# Designing a minibinder against an acidic face of VapC

The binder covered a largely helical, strongly acidic surface of the archaeal ribonuclease VapC, where glutamates and aspartates surrounded a small nonpolar patch. All structures and outcomes described here were computed, and none was tested in the laboratory.

Target sequence: MFCLDANVWVYYLDADLPEHEDVAPQVDALLATEPLFTTTVLQMEVVHYLANTLAESGSTVGEFLSLRDTTVADLTTADVEMGADLLHEYPNAGIGGRDATVLAAMERYGIERLWTHDGAFAEVAKEEGYIVHDPTKGSVPDDLDTLDDGDSPNDG

Starting binder, 67 residues: MSEEKREHLQRRLSYVMMFIYAGNGGQISDEELKAQTLRRARRKYGKKYSEEDLRAAVEYALVKLRQ

Here is the predicted structure of the unmutated complex.
């Protein structure tokens, strides 16, 4: 199960962005084969972008919010408490409260795999033991290697 | 291991264990709860911390959960 950061969703959903060409094939492949994890905070961030950027955003927003095979986590007080500890421990890393709540929600659901282009978020996530991929590289995702082979029967 | 690293590991595994416990609706033995927490800790932190340090932090997390 994979969590996509808001910037990855934005690059996927807005074909006018230069990153779209590298991101779209990888996200298409992921959506075809893997269940997704997201949070209501991430959803709202993506919706905010689409509503402000696309002239006719309503259908794209509707499709995004109704994606099949997607687990959606609500924000909880426990996520905020863990997020506050993360911000305290990484005060100069350049992550925000939204990033911290994403990691907390991922931990609550046992989600280990994050796709993001945000270098600061990626570095904190790696330090916290998450497996991170940046799809703007235009290469095969490293997280589809031996660590999360879809054929592994005991992959947690 | 430094005091700061130990406290960091203790906080993280306390959250991990709390989430596993709640995700099972409190219907999980202490033995299985420790086993699941340790398995997740090995995957995330096994390169940074010794097995002994991971096990000690899992025991700490269980004590904290039961307070």
């Amino acid at each position: 199960m994979f969590c996509l950061d808001a910037n990855v969703w934005v690059y996927y959903l807005d074909a006018d962005l230069p990153e779209h060409e590298d991101v779209a094939p990888q996200v298409d492949a992921l959506l075809a084969t893997e269940p997704l994890f997201t949070t209501t905070v991430l959803q709202m961030e993506v919706v905010h972008y689409l509503a402000n950027t696309l002239a006719e955003s309503g259908s794209t927003v509707g499709e995004f919010l109704s994606l099949r095979d997607t687990t959606v986590a609500d924000l909880t007080t426990a996520d905020v408490e863990m997020g506050a500890d993360l911000l305290h421990e990484y005060p100069n890393a350049g992550i925000g409260g939204r990033d911290a709540t994403v990691l907390a929600a991922m931990e609550r659901y046992g989600i280990e795999r994050l796709w993001t282009h945000d270098g600061a978020f990626a570095e904190v996530a790696k330090e916290e033991g998450y497996i991170v991929h940046d799809p703007t590289k235009g290469s095969v995702p490293d997280d589809l290697d031996t660590l999360d082979d879809g054929d592994s029967p005991n992959d947690g | 291991m430094s005091e700061e690293k130990r406290e960091h590991l203790q906080r993280r595994l306390s959250y991990v264990m709390m989430f596993i416990y709640a995700g099972n609706g409190g219907q999980i033995s202490d033995e299985e709860l420790k086993a699941q927490t340790l398995r997740r800790a090995r995957r995330k932190y096994g390169k940074k911390y010794s097995e002994e340090d991971l096990r000690a932090a899992v025991e700490y997390a269980l004590v904290k959960l039961r307070q």

On the target, A78, M82 and L86 supplied the nonpolar surface, while D79, E81, D85, E89, E107, E112, E127 and E128 supplied negative charge. Helix 1 of the binder lay across the nonpolar patch, and helix 2 reached target E107, E112 and the stretch from E127 to Y130. Each variant was built on, and compared with, the best design so far, called the template.

## 1. M18K and Y45F

Combining M18K in helix 1 with Y45F in helix 2 gave a poorer predicted binder. In the template, M18 had grazed target A78, and Y45 had rested against target E128. The variant could not be placed reliably on the target, so its contacts offered no explanation, and this comparison alone could not separate the mutations. The starting design remained the template.

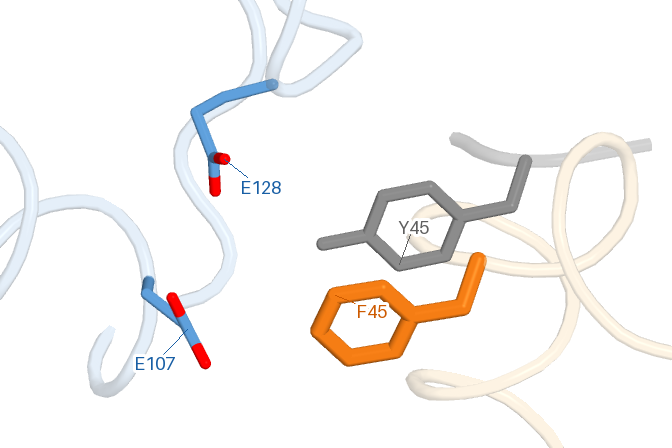
Y45F beside target E107 and E128, with the old side chain in gray, the new one in orange and target residues in blue. Throughout, dashed lines are the polar contacts of just the one model drawn; only those that persist from model to model count as bonds in the text.

## 2. R11Q and R40I

The pair R11Q and R40I was predicted to be very harmful and was discarded. R11 in helix 1 had formed a salt bridge with target E89, while R40 in helix 2 had engaged both the carboxylate and the backbone of target E107. No dependable binding arrangement emerged. Neither glutamine nor isoleucine is charged, so weaker attraction to the acidic surface was a plausible cause.

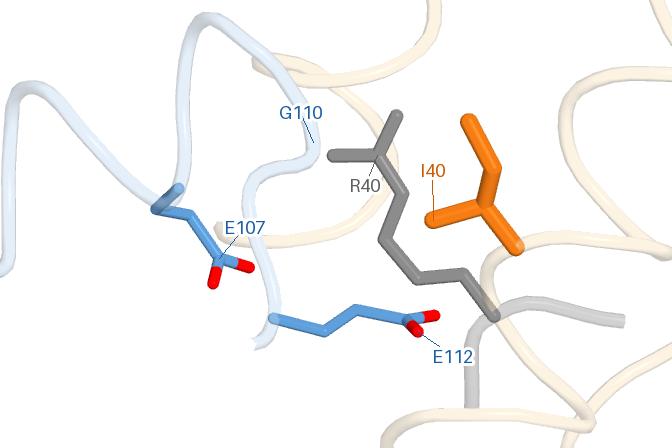
R40I near target E107, G110 and E112.

## 3. Y45F

Y45F alone made a better predicted binder and was carried forward. Phenylalanine, which lacks the tyrosine hydroxyl, still lay against target E128. The neighbouring binder residue K44 lost its contacts with target G129 and Y130, so the contacts did not readily explain the gain. The result did point to M18K as the liability in variant 1.

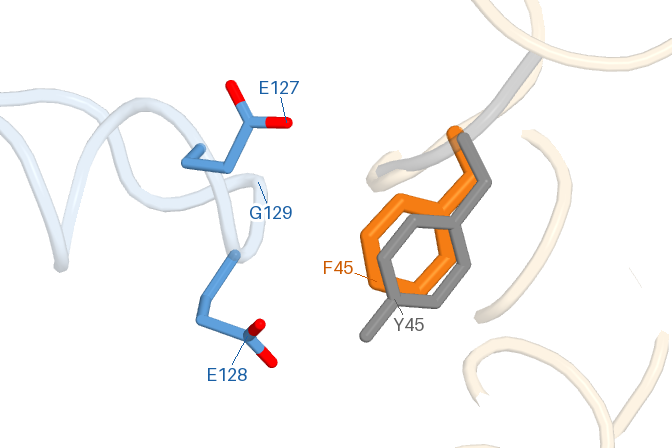
Y45F with target E127, E128 and G129.

## 4. F19Q and N24A

With F19Q and N24A, both in helix 1, the design became a poorer predicted binder, and the template stood. The F19 ring had nestled among target A78, M82, E107 and R108, whereas glutamine kept only R108. Binder Y15 also lost its hydrogen bonds to target D85 and the E81 backbone, coming to lean on target E107. Position 24 made no lasting contact in either form. Loosened packing around position 19 was a likely explanation, although an effect of N24A could not be excluded.

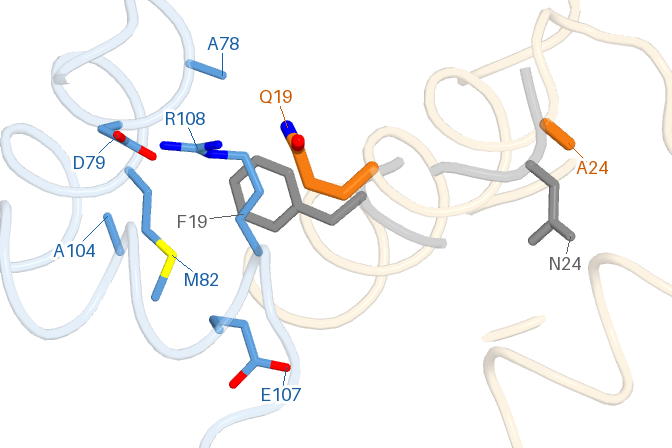
F19Q and N24A, shown with target A78, D79, M82, A104, E107 and R108.

## 5. Y15R and L54M

Y15R together with L54M produced a much poorer predicted binder, and neither was kept. Y15 in helix 1 had lain against target E81, M82 and D85, hydrogen bonding to the E81 backbone and to D85. L54 in helix 3 had no stable contact with the target. The variant's placement was uncertain. Suspicion fell on the loss of the well-connected tyrosine, but the pair did not isolate it.

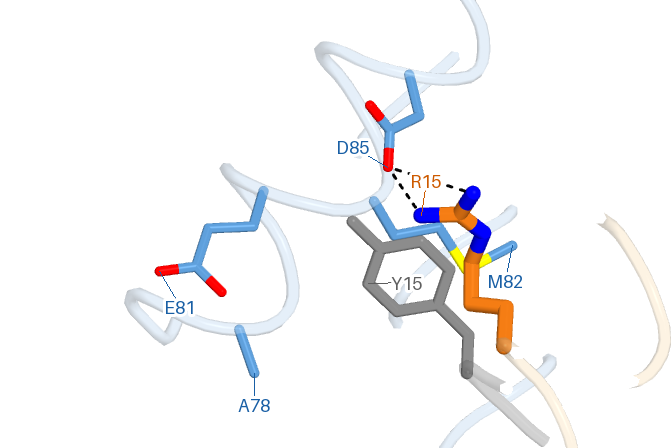
Y15R beside target A78, E81, M82 and D85.

## 6. R40E and K44R

Introducing R40E and K44R into helix 2 was predicted to be strongly harmful, leaving the template unchanged. Both original residues had formed salt bridges with target E107, and K44 had also hydrogen bonded to the backbone of target E128. The variant yielded no trustworthy complex. K44R preserved the charge, whereas R40E reversed it next to a target carboxylate, making repulsion a reasonable inference.

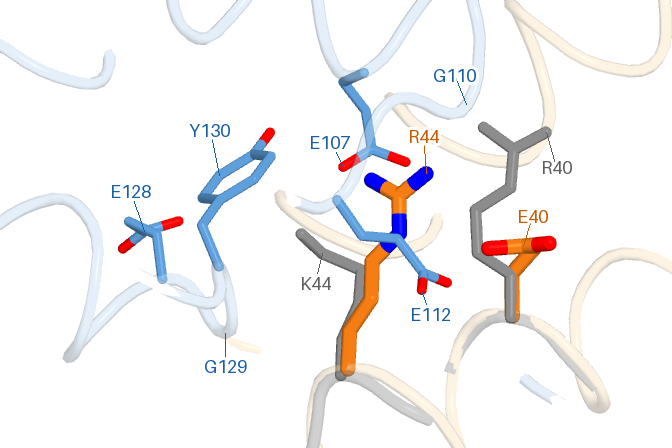
R40E and K44R, with the variant laid onto the template's pose, near target E107, E112, E128 and Y130.

## 7. Y15R

On its own, Y15R gave a far poorer predicted binder and was set aside. Again no reliable placement was found, so L54M had not been needed for the decline in variant 5. On this template, positive charge evidently could not replace the tyrosine's fit against target E81, M82 and D85, despite the acidic surroundings.

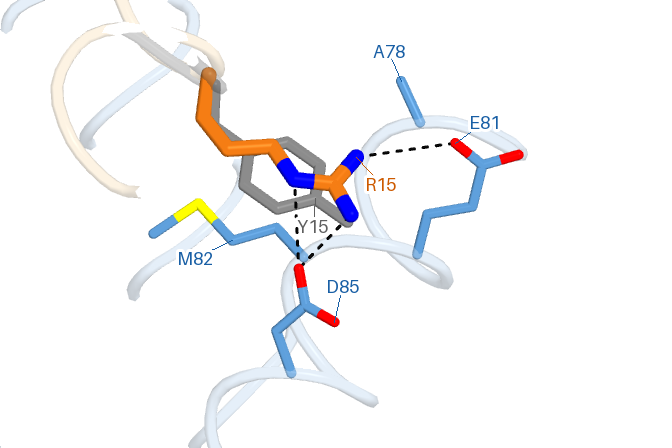
Y15R among target A78, E81, M82 and D85.

## 8. Y15R and F19Q

Pairing Y15R with F19Q gave a far better predicted binder, which became the template. The binder shifted on the target. R15 lay along target M82, D85 and L86 and formed salt bridges with D85, E89 and E128. Q19 retained the phenylalanine's packing partners and added hydrogen bonds to target D79 and the A104 backbone. Binder R12 gained links to target Y90 and E127, while binder H8 lost its hydrogen bond to target E128.

Y15R had been harmful alone, and F19Q had been harmful alongside N24A. Together they probably allowed a new seating in which both polar side chains found partners. Positions 15 and 19 lie about one helical turn apart on the same face, where the value of one residue can depend heavily on the other.

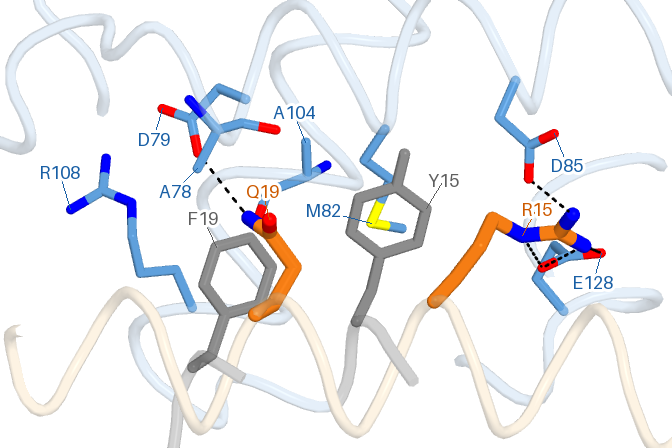
Y15R and F19Q with target A78, D79, M82, D85, A104, R108 and E128.

## 9. A22E and R43H

The combination of A22E and R43H was predicted to be very harmful and was dropped. R43 in helix 2 had packed against target E112 and paired with its charge, but the shorter, mostly neutral histidine hardly reached it. A22 in helix 1 had brushed target A78 and R108, and glutamate made no persistent contact there. The lost salt bridge and the added negative charge may both have contributed.

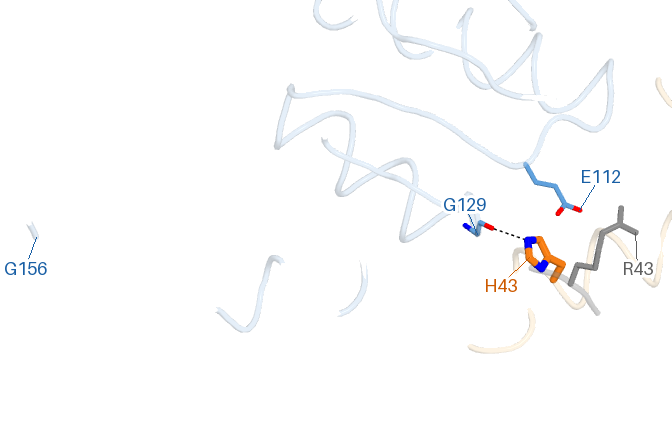
R43H near target E112, G129 and G156.

## 10. L13V

L13V in helix 1 led to a poorer predicted binder, so leucine stayed. Neither side chain made steady contact with the target, yet binder R15 lost its packing against target D85. The effect was presumably indirect: valine is smaller and less suited to helices than leucine, and it may have altered the support behind the binding face.

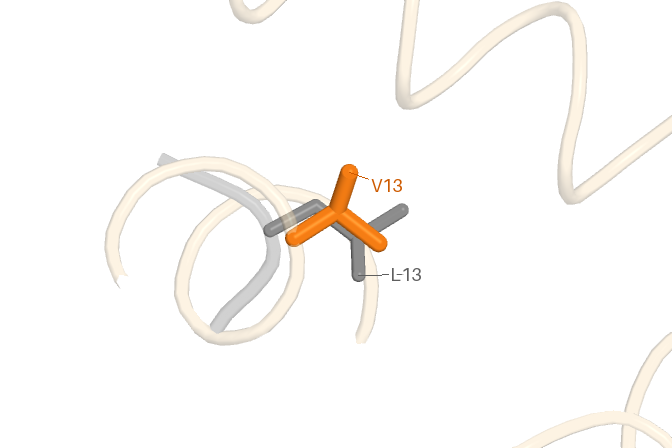
L13V, with no target residue close enough to be drawn.

## 11. M18R and K48E

Together, M18R and K48E were predicted to be helpful, and both entered the template. M18 in helix 1 had no stable target contact in this seating, whereas R18 formed a salt bridge with target D85. Position 48 in helix 2 engaged the target neither before nor after. Binder H8 gained packing against target E127, and binder R12 lost its links to target Y90 and E128. The new salt bridge was the most visible explanation, but neither mutation was tested alone.

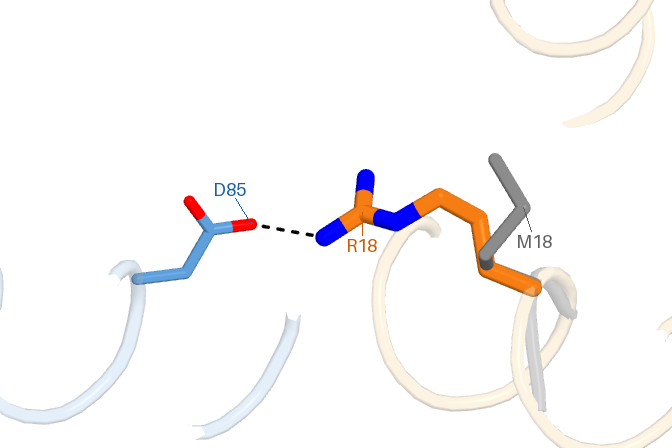
M18R beside target D85.

## 12. R12P

R12P made a poorer predicted binder and was not retained. R12 had held target E127 through a salt bridge and a hydrogen bond to its backbone, while proline only skimmed target E128. Binder H8 also lost its hydrogen bond to target E89, and a salt bridge gained between binder R15 and target D85 did not compensate. Because proline lacks a backbone amide hydrogen, it may also have disturbed helix 1.

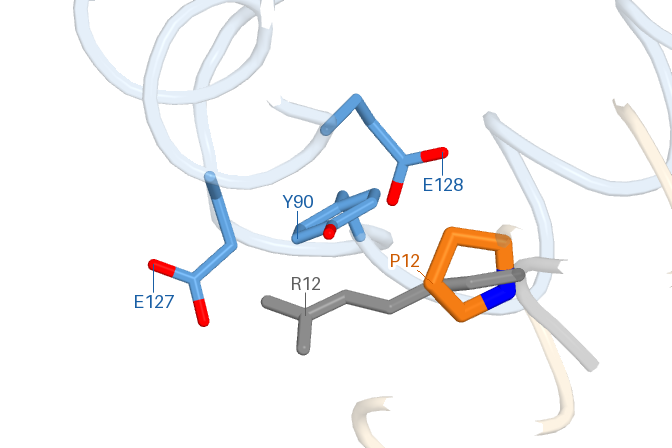
R12P with target Y90, E127 and E128.

## 13. R15W and Q19F

A much poorer predicted binder resulted from R15W with Q19F, and the template was kept. The binder moved, and its H8 and R12 let go of target E127. W15 rested on target E81 and M82 and hydrogen bonded to D85, but lacked the arginine's salt bridges to E89 and E128. F19 preserved the packing at its site without the hydrogen bonds to target D79 and A104. Aromatic bulk apparently could not make up for these polar interactions.

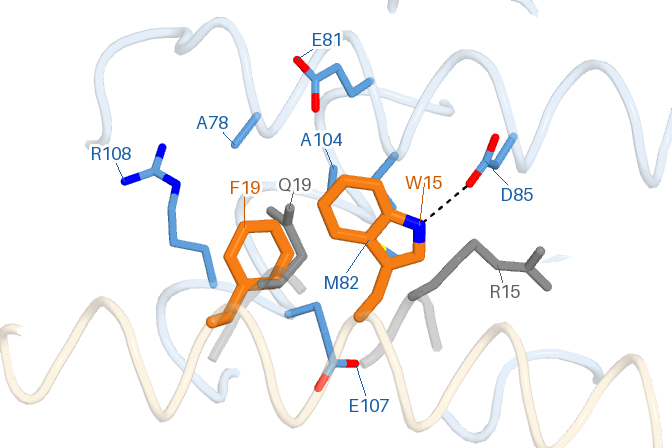
R15W and Q19F among target A78, E81, M82, D85, A104, E107 and R108.

## 14. R15M and R18Y

R15M combined with R18Y was predicted to be severely harmful and was rejected. M15 still lay against target M82 and D85 but had no charge to offer E89 or E128. Y18 settled against target A78, and the salt bridge from that position to D85 disappeared. The binder shifted, with its R11 and R12 now pairing with target D85. Nonpolar contact again seemed a weak substitute for arginine's combination of reach and charge.

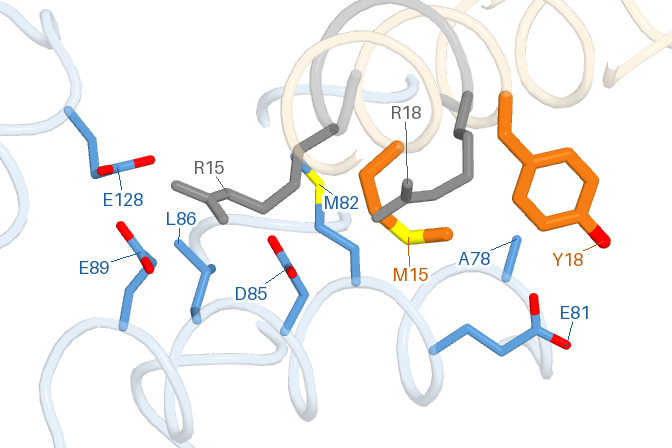
R15M and R18Y with target A78, E81, M82, D85, L86, E89 and E128.

## 15. R12H and R15E

The variant carrying R12H and R15E was a far poorer predicted binder and went no further. R12 had paired with target E127, and R15 with target E89 and E128. No convincing complex was modelled after the change. Histidine probably weakened the first interaction, while glutamate would have brought negative charge into an acidic cluster, though their separate effects remained unknown.

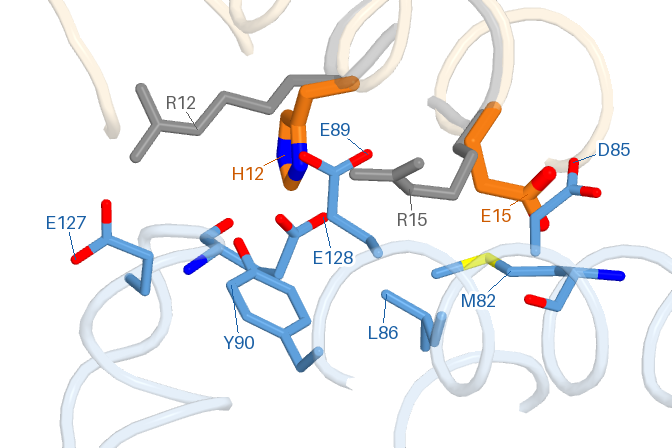
R12H and R15E, with the variant laid onto the template's pose, near target D85, E89, E127 and E128.

## 16. F45R

F45R in helix 2 was predicted to be harmful, so phenylalanine remained. Its ring had covered target E128 and G129, whereas arginine hydrogen bonded to the backbone of target E127 and E128. In helix 1, R12 gained a salt bridge with target E128, but H8 lost its contacts with target E89 and E127, and R11 lost its packing against E89. This site appeared to benefit more from a flat nonpolar ring than from another positive charge.

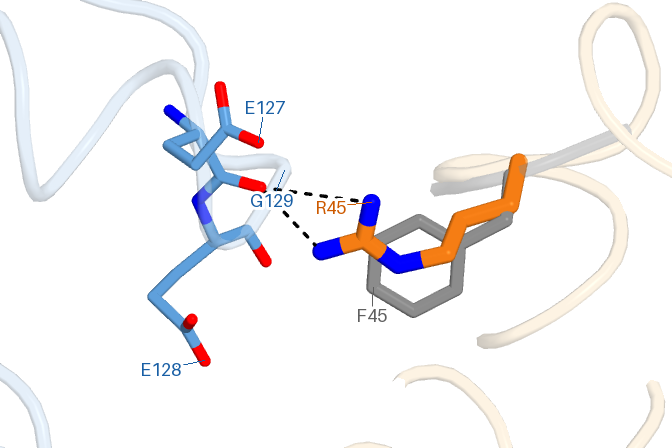
F45R, with the old binder laid onto the new pose, beside target E127, E128 and G129.

## The final design and the target's preferences

The best design was variant 11, which carried Y15R, M18R, F19Q, Y45F and K48E. It was a far better predicted binder than the starting design, and its interface was modelled with confidence.

Final binder: MSEEKREHLQRRLSRVMRQIYAGNGGQISDEELKAQTLRRARRKFGKEYSEEDLRAAVEYALVKLRQ

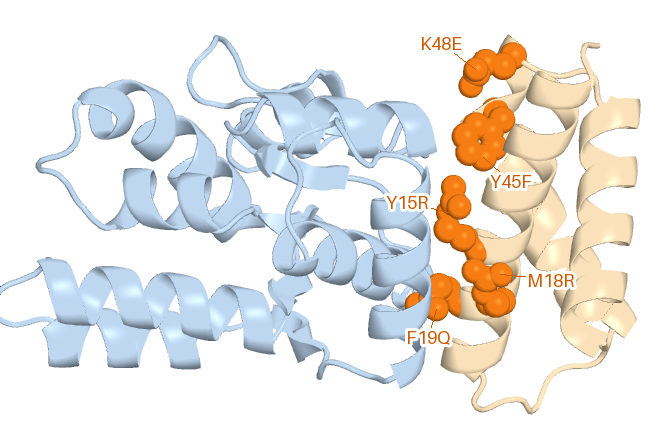
The whole final complex, with the target in pale blue, the binder in pale orange and side chains that differ from the start as orange spheres.

The predictions favored a helix 1 built around R15 and Q19 as a pair. Arginine lay across target M82 and L86 while reaching E89 and E128, and glutamine combined packing with hydrogen bonds to target D79 and the A104 backbone. Around this centre, the favored design matched long, positively charged binder side chains to target acids: R11 to E89, R12 to E127, R18 to D85, R40 and K44 to E107, and R43 to E112. Most of these were changed only in pairs, so their individual worth was uncertain. Binder H8 and V16 also made contacts but were never varied.

At binder position 45, the predictions preferred phenylalanine to tyrosine or arginine, and at position 13 they preferred leucine to valine. They disfavored proline at position 12, R15 without Q19, and variants that replaced interface arginines with neutral or acidic residues. Even on this acidic surface, added positive charge was predicted to help only in some settings, apparently when the neighbouring side chains and the binder's seating suited it.